A protein surface that mixes leucines with histidines, arginines and acidic side chains poses an awkward chemical problem. A binder has to cover the greasy parts while compensating every polar group that it pulls away from water. The largely helical site considered here, on an AAA family ATPase from Streptomycetaceae, is a surface of this kind.

The target sequence, which may be one domain of the protein, was: MTTATPTAAQALVLNLAQPGDLVVMVGCAASGKSTLLRAVPLHRIVSLDTLRAIVSEPGDQAATADALLLQHQILGMRLRRGLTTYIDNVSCESHHRLQLIDLAHAHGRRVVAILTDAPLELCLARNSSRPDHQRVPEDVLRYQHRMARSARALLPHEGFDEIRHHRTGH

The starting design was an 85-residue minibinder: MTELEKLMEKIKKEHNEFLEYLFENIKSKEEKEFLLFDKQAEIRKASYFLLFKNGLAETPEGIAFMDELIEFQVTVIEDNERRMQ

This is the structural model for those sequences.
Amino acid sequence: MTTATPTAAQALVLNLAQPGDLVVMVGCAASGKSTLLRAVPLHRIVSLDTLRAIVSEPGDQAATADALLLQHQILGMRLRRGLTTYIDNVSCESHHRLQLIDLAHAHGRRVVAILTDAPLELCLARNSSRPDHQRVPEDVLRYQHRMARSARALLPHEGFDEIRHHRTGH
Amino acid sequence: MTELEKLMEKIKKEHNEFLEYLFENIKSKEEKEFLLFDKQAEIRKASYFLLFKNGLAETPEGIAFMDELIEFQVTVIEDNERRMQ
Repeated sequence: MTTATPTAAQALVLNLAQPGDLVVMVGCAASGKSTLLRAVPLHRIVSLDTLRAIVSEPGDQAATADALLLQHQILGMRLRRGLTTYIDNVSCESHHRLQLIDLAHAHGRRVVAILTDAPLELCLARNSSRPDHQRVPEDVLRYQHRMARSARALLPHEGFDEIRHHRTGH
Repeated sequence: MTELEKLMEKIKKEHNEFLEYLFENIKSKEEKEFLLFDKQAEIRKASYFLLFKNGLAETPEGIAFMDELIEFQVTVIEDNERRMQ
């Protein structure tokens, strides 16, 4: 992880979080989440994709239940210590976000959402330029983008303490 | 009446029945909320991929269907919140 001077957008992500906050990234593949997180120390980022790869092999969707269990345990340990944690979650499903919020609130910590919003065509173009092993199938990306659009209406009802919208590529 | 209109009516009925099930059978506020959000996510996913399978997901009528579904789901969430007060 580099420690170079963050861009204005990366500084926003860093400054939004207070010590002990849980920060949940919301957005489809290639919507800008990874770029924003580039300035965040790696040990503060808990990614479901990374955990899935640790408990099995990269891309093994059958390992999702085990990866979620591990994510929950890691978060509990960090929340007890009051450590700031960033969730790099490619899933746009509201019930998974609710579980994260409930866990953080059970430890008396705030939860902040950052919704990354980029035009579908830009997300498709960025994704198509990725190495094969990182590329998301187009139908999955279109689904994720549609669910991220829906998230704008749903997030206010999920219990986040703060919601931040970040638009790119307009 | 279109097939999409019939589907929306069925989804709305299913939501209302499920909300009643939650209030009759689930005591925990947190559990009700999780189960509602889980069910709604399932319906959104199933609806989207049904539209996709039929070549409708990117059409104006498919987009309108999903927008109406989300708007309705928000009203159900609000009703759930109101009833727990």

Every structure and every verdict on binding below came from computation, with nothing measured.

In the starting model, the binder's second helix ran from the target's H95 and L98 across to its Y143 and D139. A loop passed the target's R142 and R146, and the third helix lay along its R149, S150 and H157. Each trial mutated the best design so far, called the current lead, and was judged against it.

Trial 1 made G62Q, and binding was predicted to be far poorer. The binder's G62, in the third helix, had only grazed the target's R146, and the variant could not be placed reliably. Glycine may have allowed a close fit or a backbone shape that glutamine could not, though the contacts alone did not explain the loss.

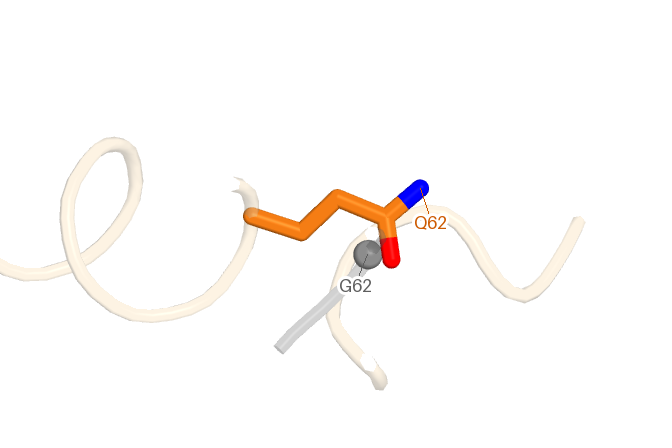
G62Q, with no target residue near enough to draw; close-ups show the old side chain in gray, the new one in orange and target residues in blue. Throughout, dashed lines are the polar contacts of just the one model drawn; the description keeps to bonds found in a majority of the models.

In trial 2, the modelled grip of the E78A variant neither tightened nor loosened appreciably. The binder's E78 had rested against the target's H157, while alanine found no lasting partner. Elsewhere, the binder's Y48 picked up the target's R142. The glutamate seemed dispensable, but without a gain the mutation was not kept.

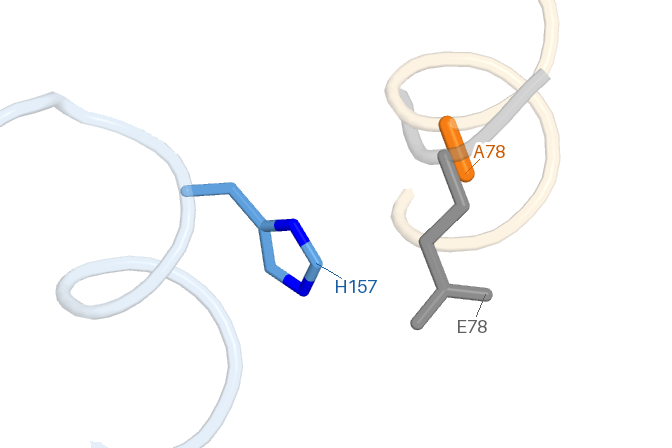
E78A beside the target's H157.

After I77E in trial 3, the binder showed a large loss in predicted affinity. Its I77 had also leaned on the target's H157, and with glutamate no dependable binding arrangement emerged. A likely reason is the cost of putting a charge where a hydrophobic side chain had been sheltered from water.

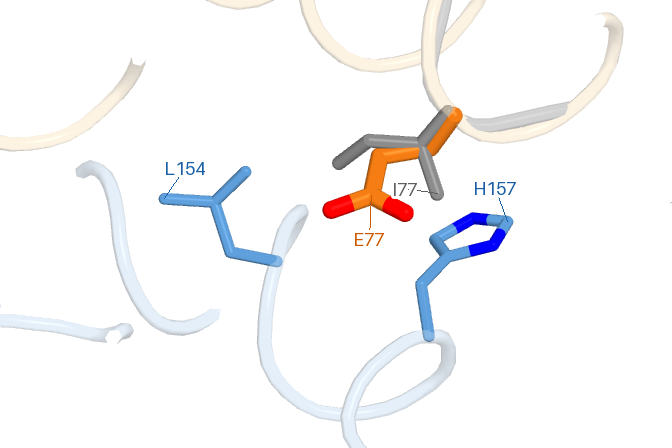
I77E, laid onto the earlier design's pose, with the target's L154 and H157.

With A57Y in trial 4, binding was expected to be poorer. The backbone of A57, in the binder's loop, had hydrogen-bonded to the target's R146. Tyrosine lost that bond and merely brushed the target's R142, perhaps because its ring displaced the loop. New contacts from the binder's A41 and R44 to the target's E93 did not compensate.

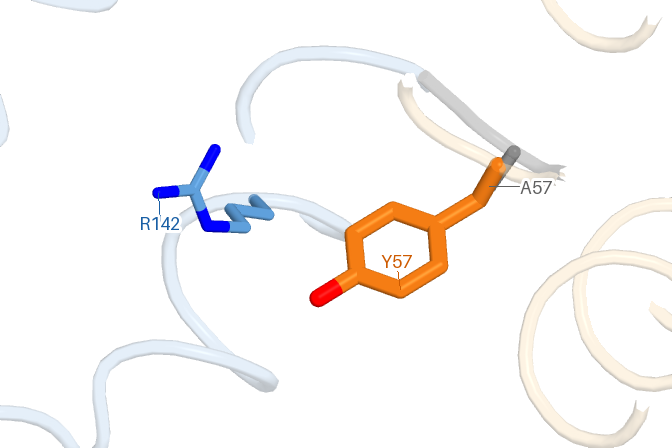
A57Y near the target's R142.

Trial 5 combined F34T+I70L, and the computed grip stayed about the same. The binder's F34 had covered the target's H95, L98 and Q99, whereas threonine scarcely reached L98, and the binder's E33 and F37 each lost some contact too. On the third helix, leucine extended position 70's reach from the target's S150 to A153 and L154, and the binder's E81 hydrogen-bonded to the target's H157. Gains and losses may have cancelled, and the starting design remained the current lead.

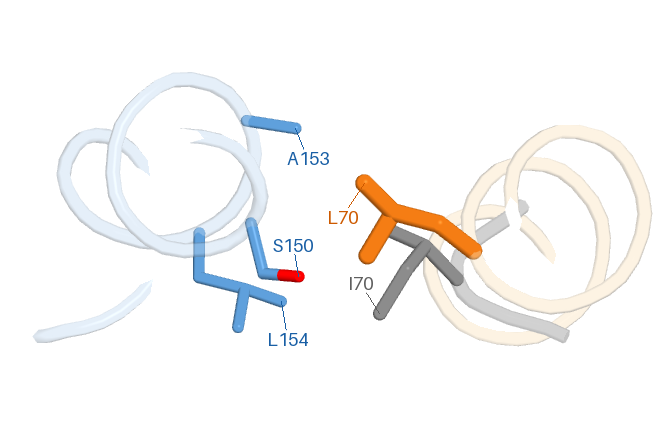
I70L with the target's S150, A153 and L154.

After F37T+A41Y in trial 6, predicted affinity fell steeply. The binder's F37 had nestled among the target's S94, H95, L98 and E158, while its A41 lay just within reach of the target's E93 and H95. The variant had no convincing placement. Removing a well-seated ring could have done this, as could crowding a large one in nearby.

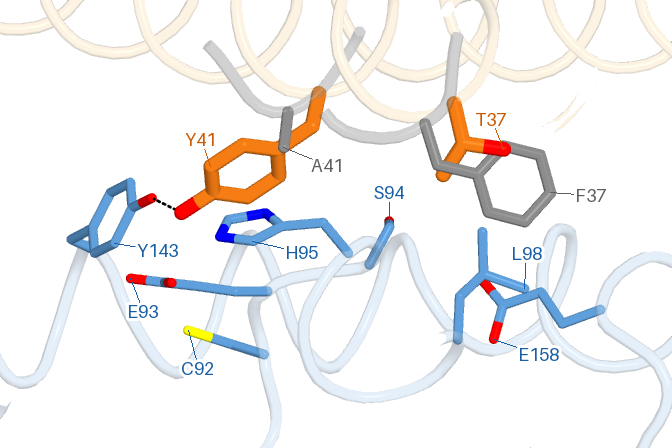
F37T+A41Y among target residues including E93, S94, H95, L98 and E158.

When trial 7 made R44I, the forecast was for much poorer binding. The binder's R44 had hydrogen-bonded to the target's S94 while lying against M147 and L154, and without it the complex became uncertain. Arginine offers a long hydrocarbon stem with a polar tip, a combination that short, branched isoleucine probably could not replace.

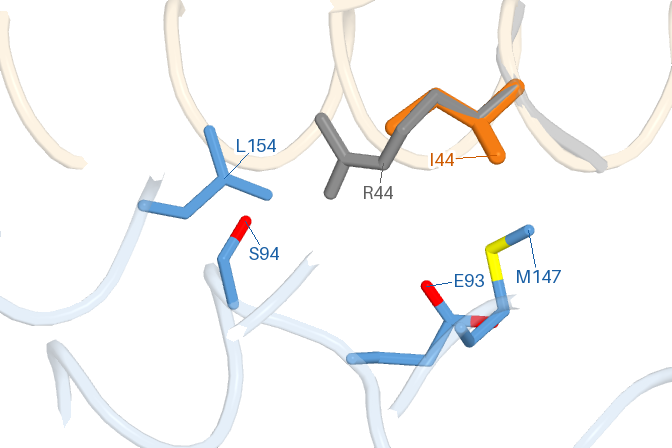
R44I, laid onto the earlier design's pose, with the target's E93, S94, M147 and L154.

The predicted grip of the F34Y variant in trial 8 was essentially unchanged. Tyrosine covered the target's H95, L98 and Q99 as phenylalanine had, although the binder's E33 slipped off the target's L98. The added hydroxyl appeared to be tolerated without being useful, and F34 stayed.

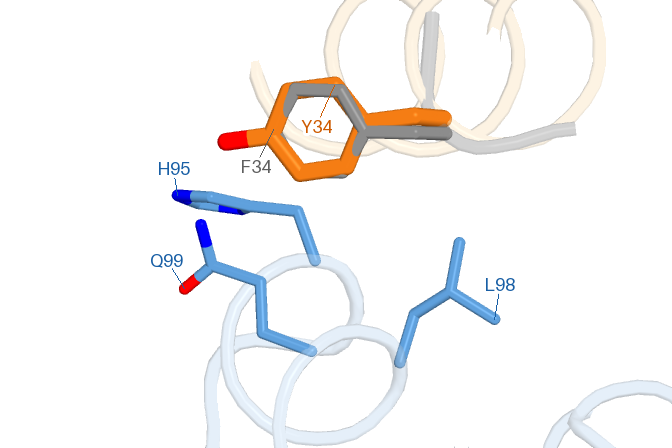
F34Y with the target's H95, L98 and Q99.

After E33K in trial 9, the binder gained predicted affinity, and this variant became the current lead. Both side chains lay against the target's L98 from the second helix. The binder's Y48 also reached the target's R142, but it had done so in trial 2 without benefit. The contacts therefore left the gain unexplained, though a positive charge may have better suited the target's nearby E158.

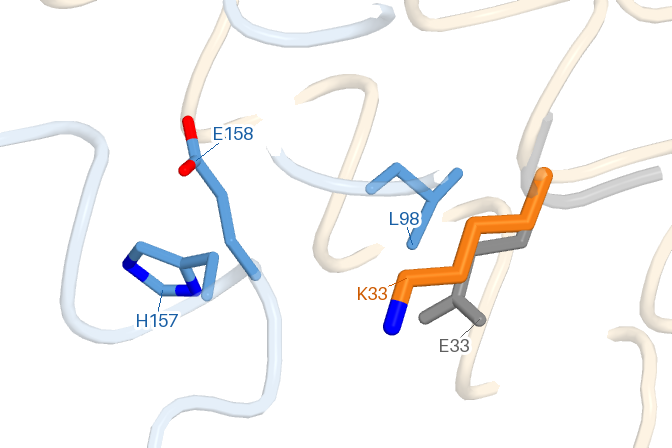
E33K with the target's L98, H157 and E158.

With F34W+I70K in trial 10, binding was predicted to be far weaker. In the current lead, F34 met the target's H95, L98 and Q99, and I70 met its S150 and L154. The variant gave no trustworthy complex. Tryptophan may have been too bulky, or lysine unwelcome near the target's arginines, but neither was tested alone.

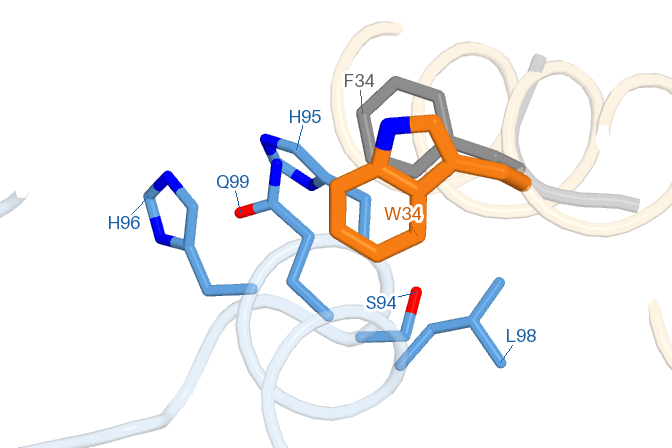
F34W, laid onto the earlier design's pose, with target residues including H95, L98 and Q99.

In trial 11, the modelled grip of the Y48D+V74R variant roughly matched that of the current lead. The binder's Y48 had lain across the target's R142, Y143 and R146. Aspartate kept Y143, touched M147 and formed a salt bridge with R146, which the binder's loop also engaged through A57 and E58. Arginine at 74 held the target's H157 but let go of A153, and the binder's R44, K45 and F49 lost packing. Charge pairing seemed to offset the lost surface contact, and neither mutation was kept.

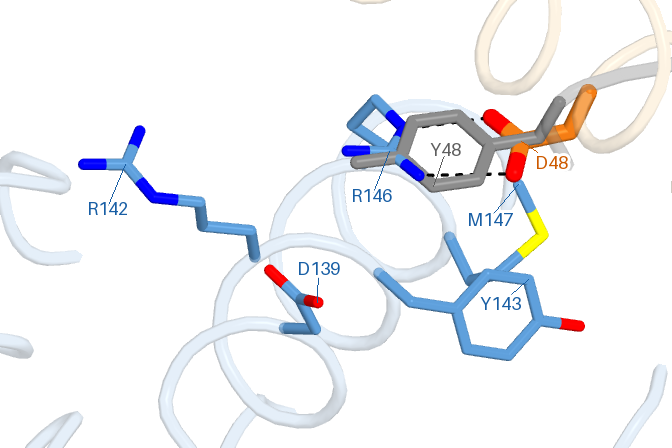
Y48D with the target's D139, R142, Y143, R146 and M147.

After E30K+F49V in trial 12, computed affinity rose, and both mutations joined E33K in the current lead. The binder's E30 had lacked a steady partner, whereas lysine formed a salt bridge with the target's D102. Farther along the second helix, valine gave up the contacts that F49 had made with the target's D139 and Y143. The new charge pair was a plausible contributor, but the two effects could not be separated.

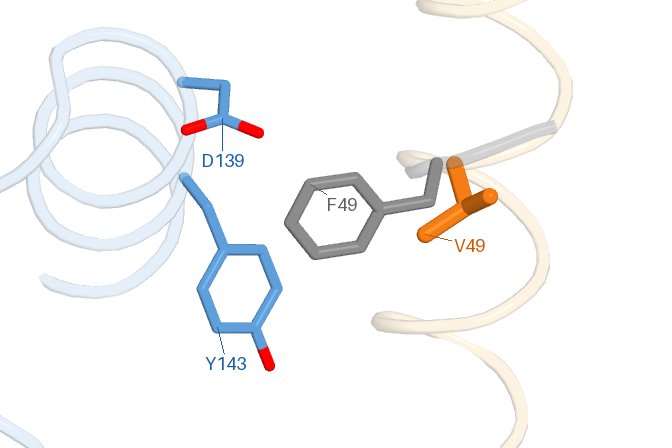
F49V with the target's D139 and Y143.

When trial 13 made F34Y in this new background, predicted binding was comparable. The binder's F34 now sat against the target's L98, Q99 and D102. Tyrosine preserved those contacts and hydrogen-bonded to D102, while the binder's F37 lost the target's H95. A new hydrogen bond often only repays the cost of displacing water, which may have been the case here. F34 was retained.

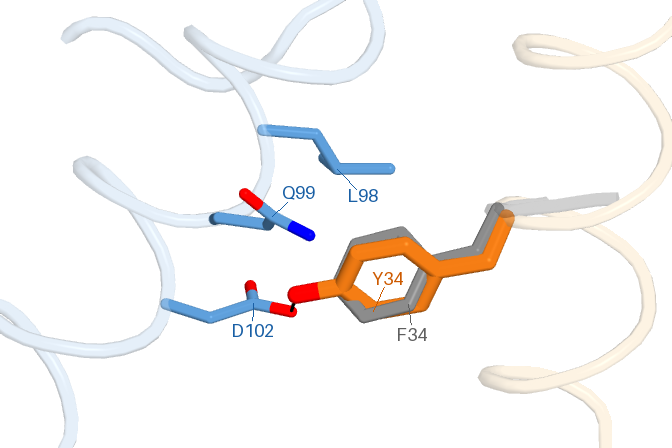
F34Y with the target's L98, Q99 and D102.

In trial 14, the modelled grip of the I70D variant tightened, and the mutation entered the current lead. Isoleucine had simply rested on the target's S150. Aspartate kept that contact, hydrogen-bonded to the serine and formed a salt bridge with the target's R146. The binder's F37, A41 and E58 also gained packing, while its I77 left the target's H157. A short acidic side chain apparently satisfied polar groups that a hydrocarbon could only cover.

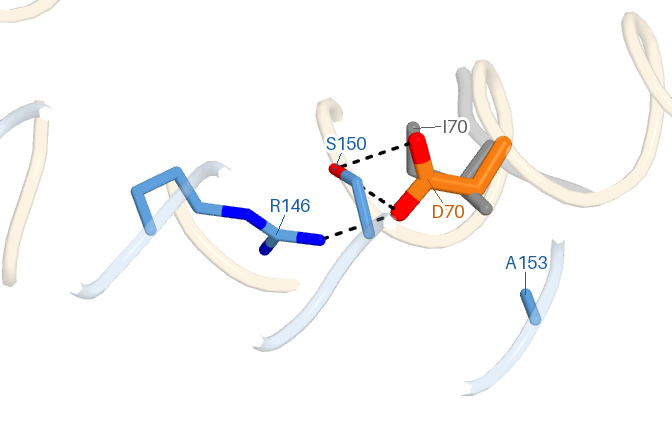
I70D with the target's R146, S150 and A153.

After F37Y+D70L in trial 15, expected affinity dropped sharply. Leucine touched the target's S150, A153 and L154 but surrendered aspartate's salt bridge and hydrogen bond. Tyrosine exchanged contact with the target's E158 for a hydrogen bond to the backbone of H157. Nearby, the binder's F34 shifted from the target's L98 and D102 toward H95, and its K33 and D38 gained hydrogen bonds. Losing D70 probably hurt, but the tyrosine may have shared the blame.

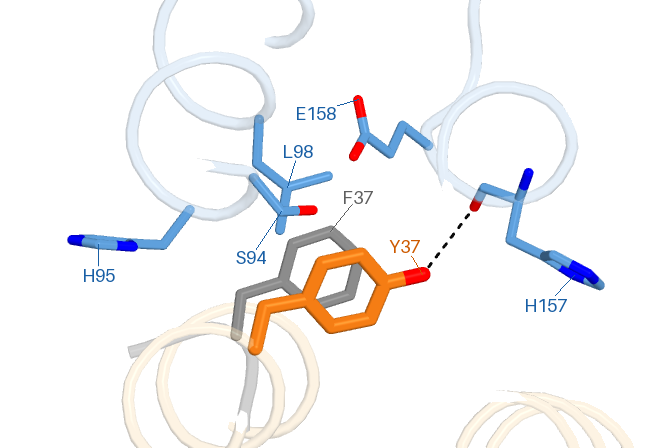
F37Y with the target's S94, H95, L98, H157 and E158.

With D67R in trial 16, binding was predicted to be far poorer. The binder's D67, on the third helix, had paired with the target's R146 and R149. Arginine instead paired with the target's E93, with the binder docked differently. Repulsion from the target's arginines likely disfavored the original arrangement.

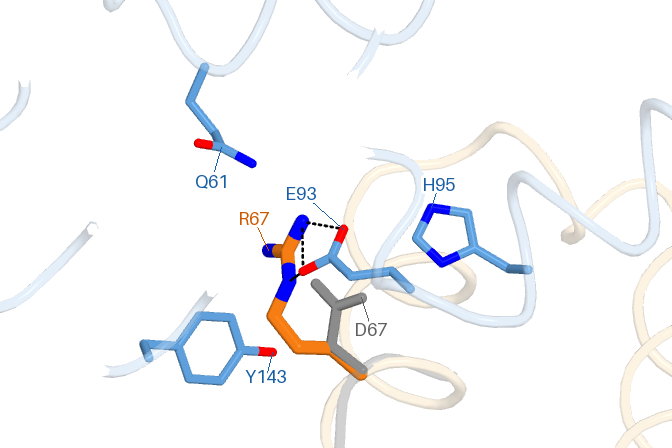
D67R, with the old binder laid onto the new pose, and the target's Q61, E93, H95 and Y143.

The best design overall came from trial 14 and carried E30K+E33K+F49V+I70D. Its interface was modelled with confidence, and its predicted binding was far better than that of the starting design.

Its sequence was: MTELEKLMEKIKKEHNEFLEYLFENIKSKKEKKFLLFDKQAEIRKASYVLLFKNGLAETPEGIAFMDELDEFQVTVIEDNERRMQ

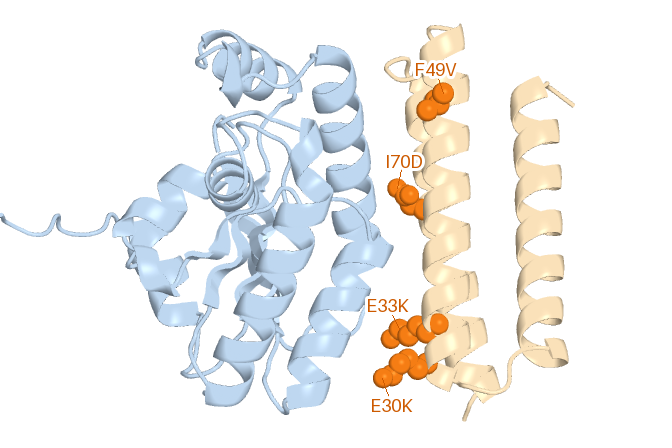
The whole final complex, with the target in pale blue, the binder in pale orange and side chains that differ from the start as orange spheres.

The predictions favored a binder whose charges complemented each region of this site. That meant aspartates at binder positions 67 and 70, facing the target's R146, R149 and S150, and lysine at 33, beside the target's L98. Lysine at 30, opposite the target's D102, fitted the same pattern, although it was tested only together with valine at 49. Between these regions, the favored designs kept the binder's F37 against the target's H95 and L98, and its R44 against the target's S94, M147 and L154. Binder position 34 accepted either phenylalanine or tyrosine, and position 78 tolerated alanine.

The predictions argued against a positive charge at binder position 67, a short hydrophobic replacement for R44, and an acid in place of I77. They also favored keeping A57 and G62 small, and advised caution in altering F37, which was changed only in pairs that both fared badly. Extra hydrogen bonds did not reliably help, and the best predicted binding came from matching the target's charges while preserving the central packing.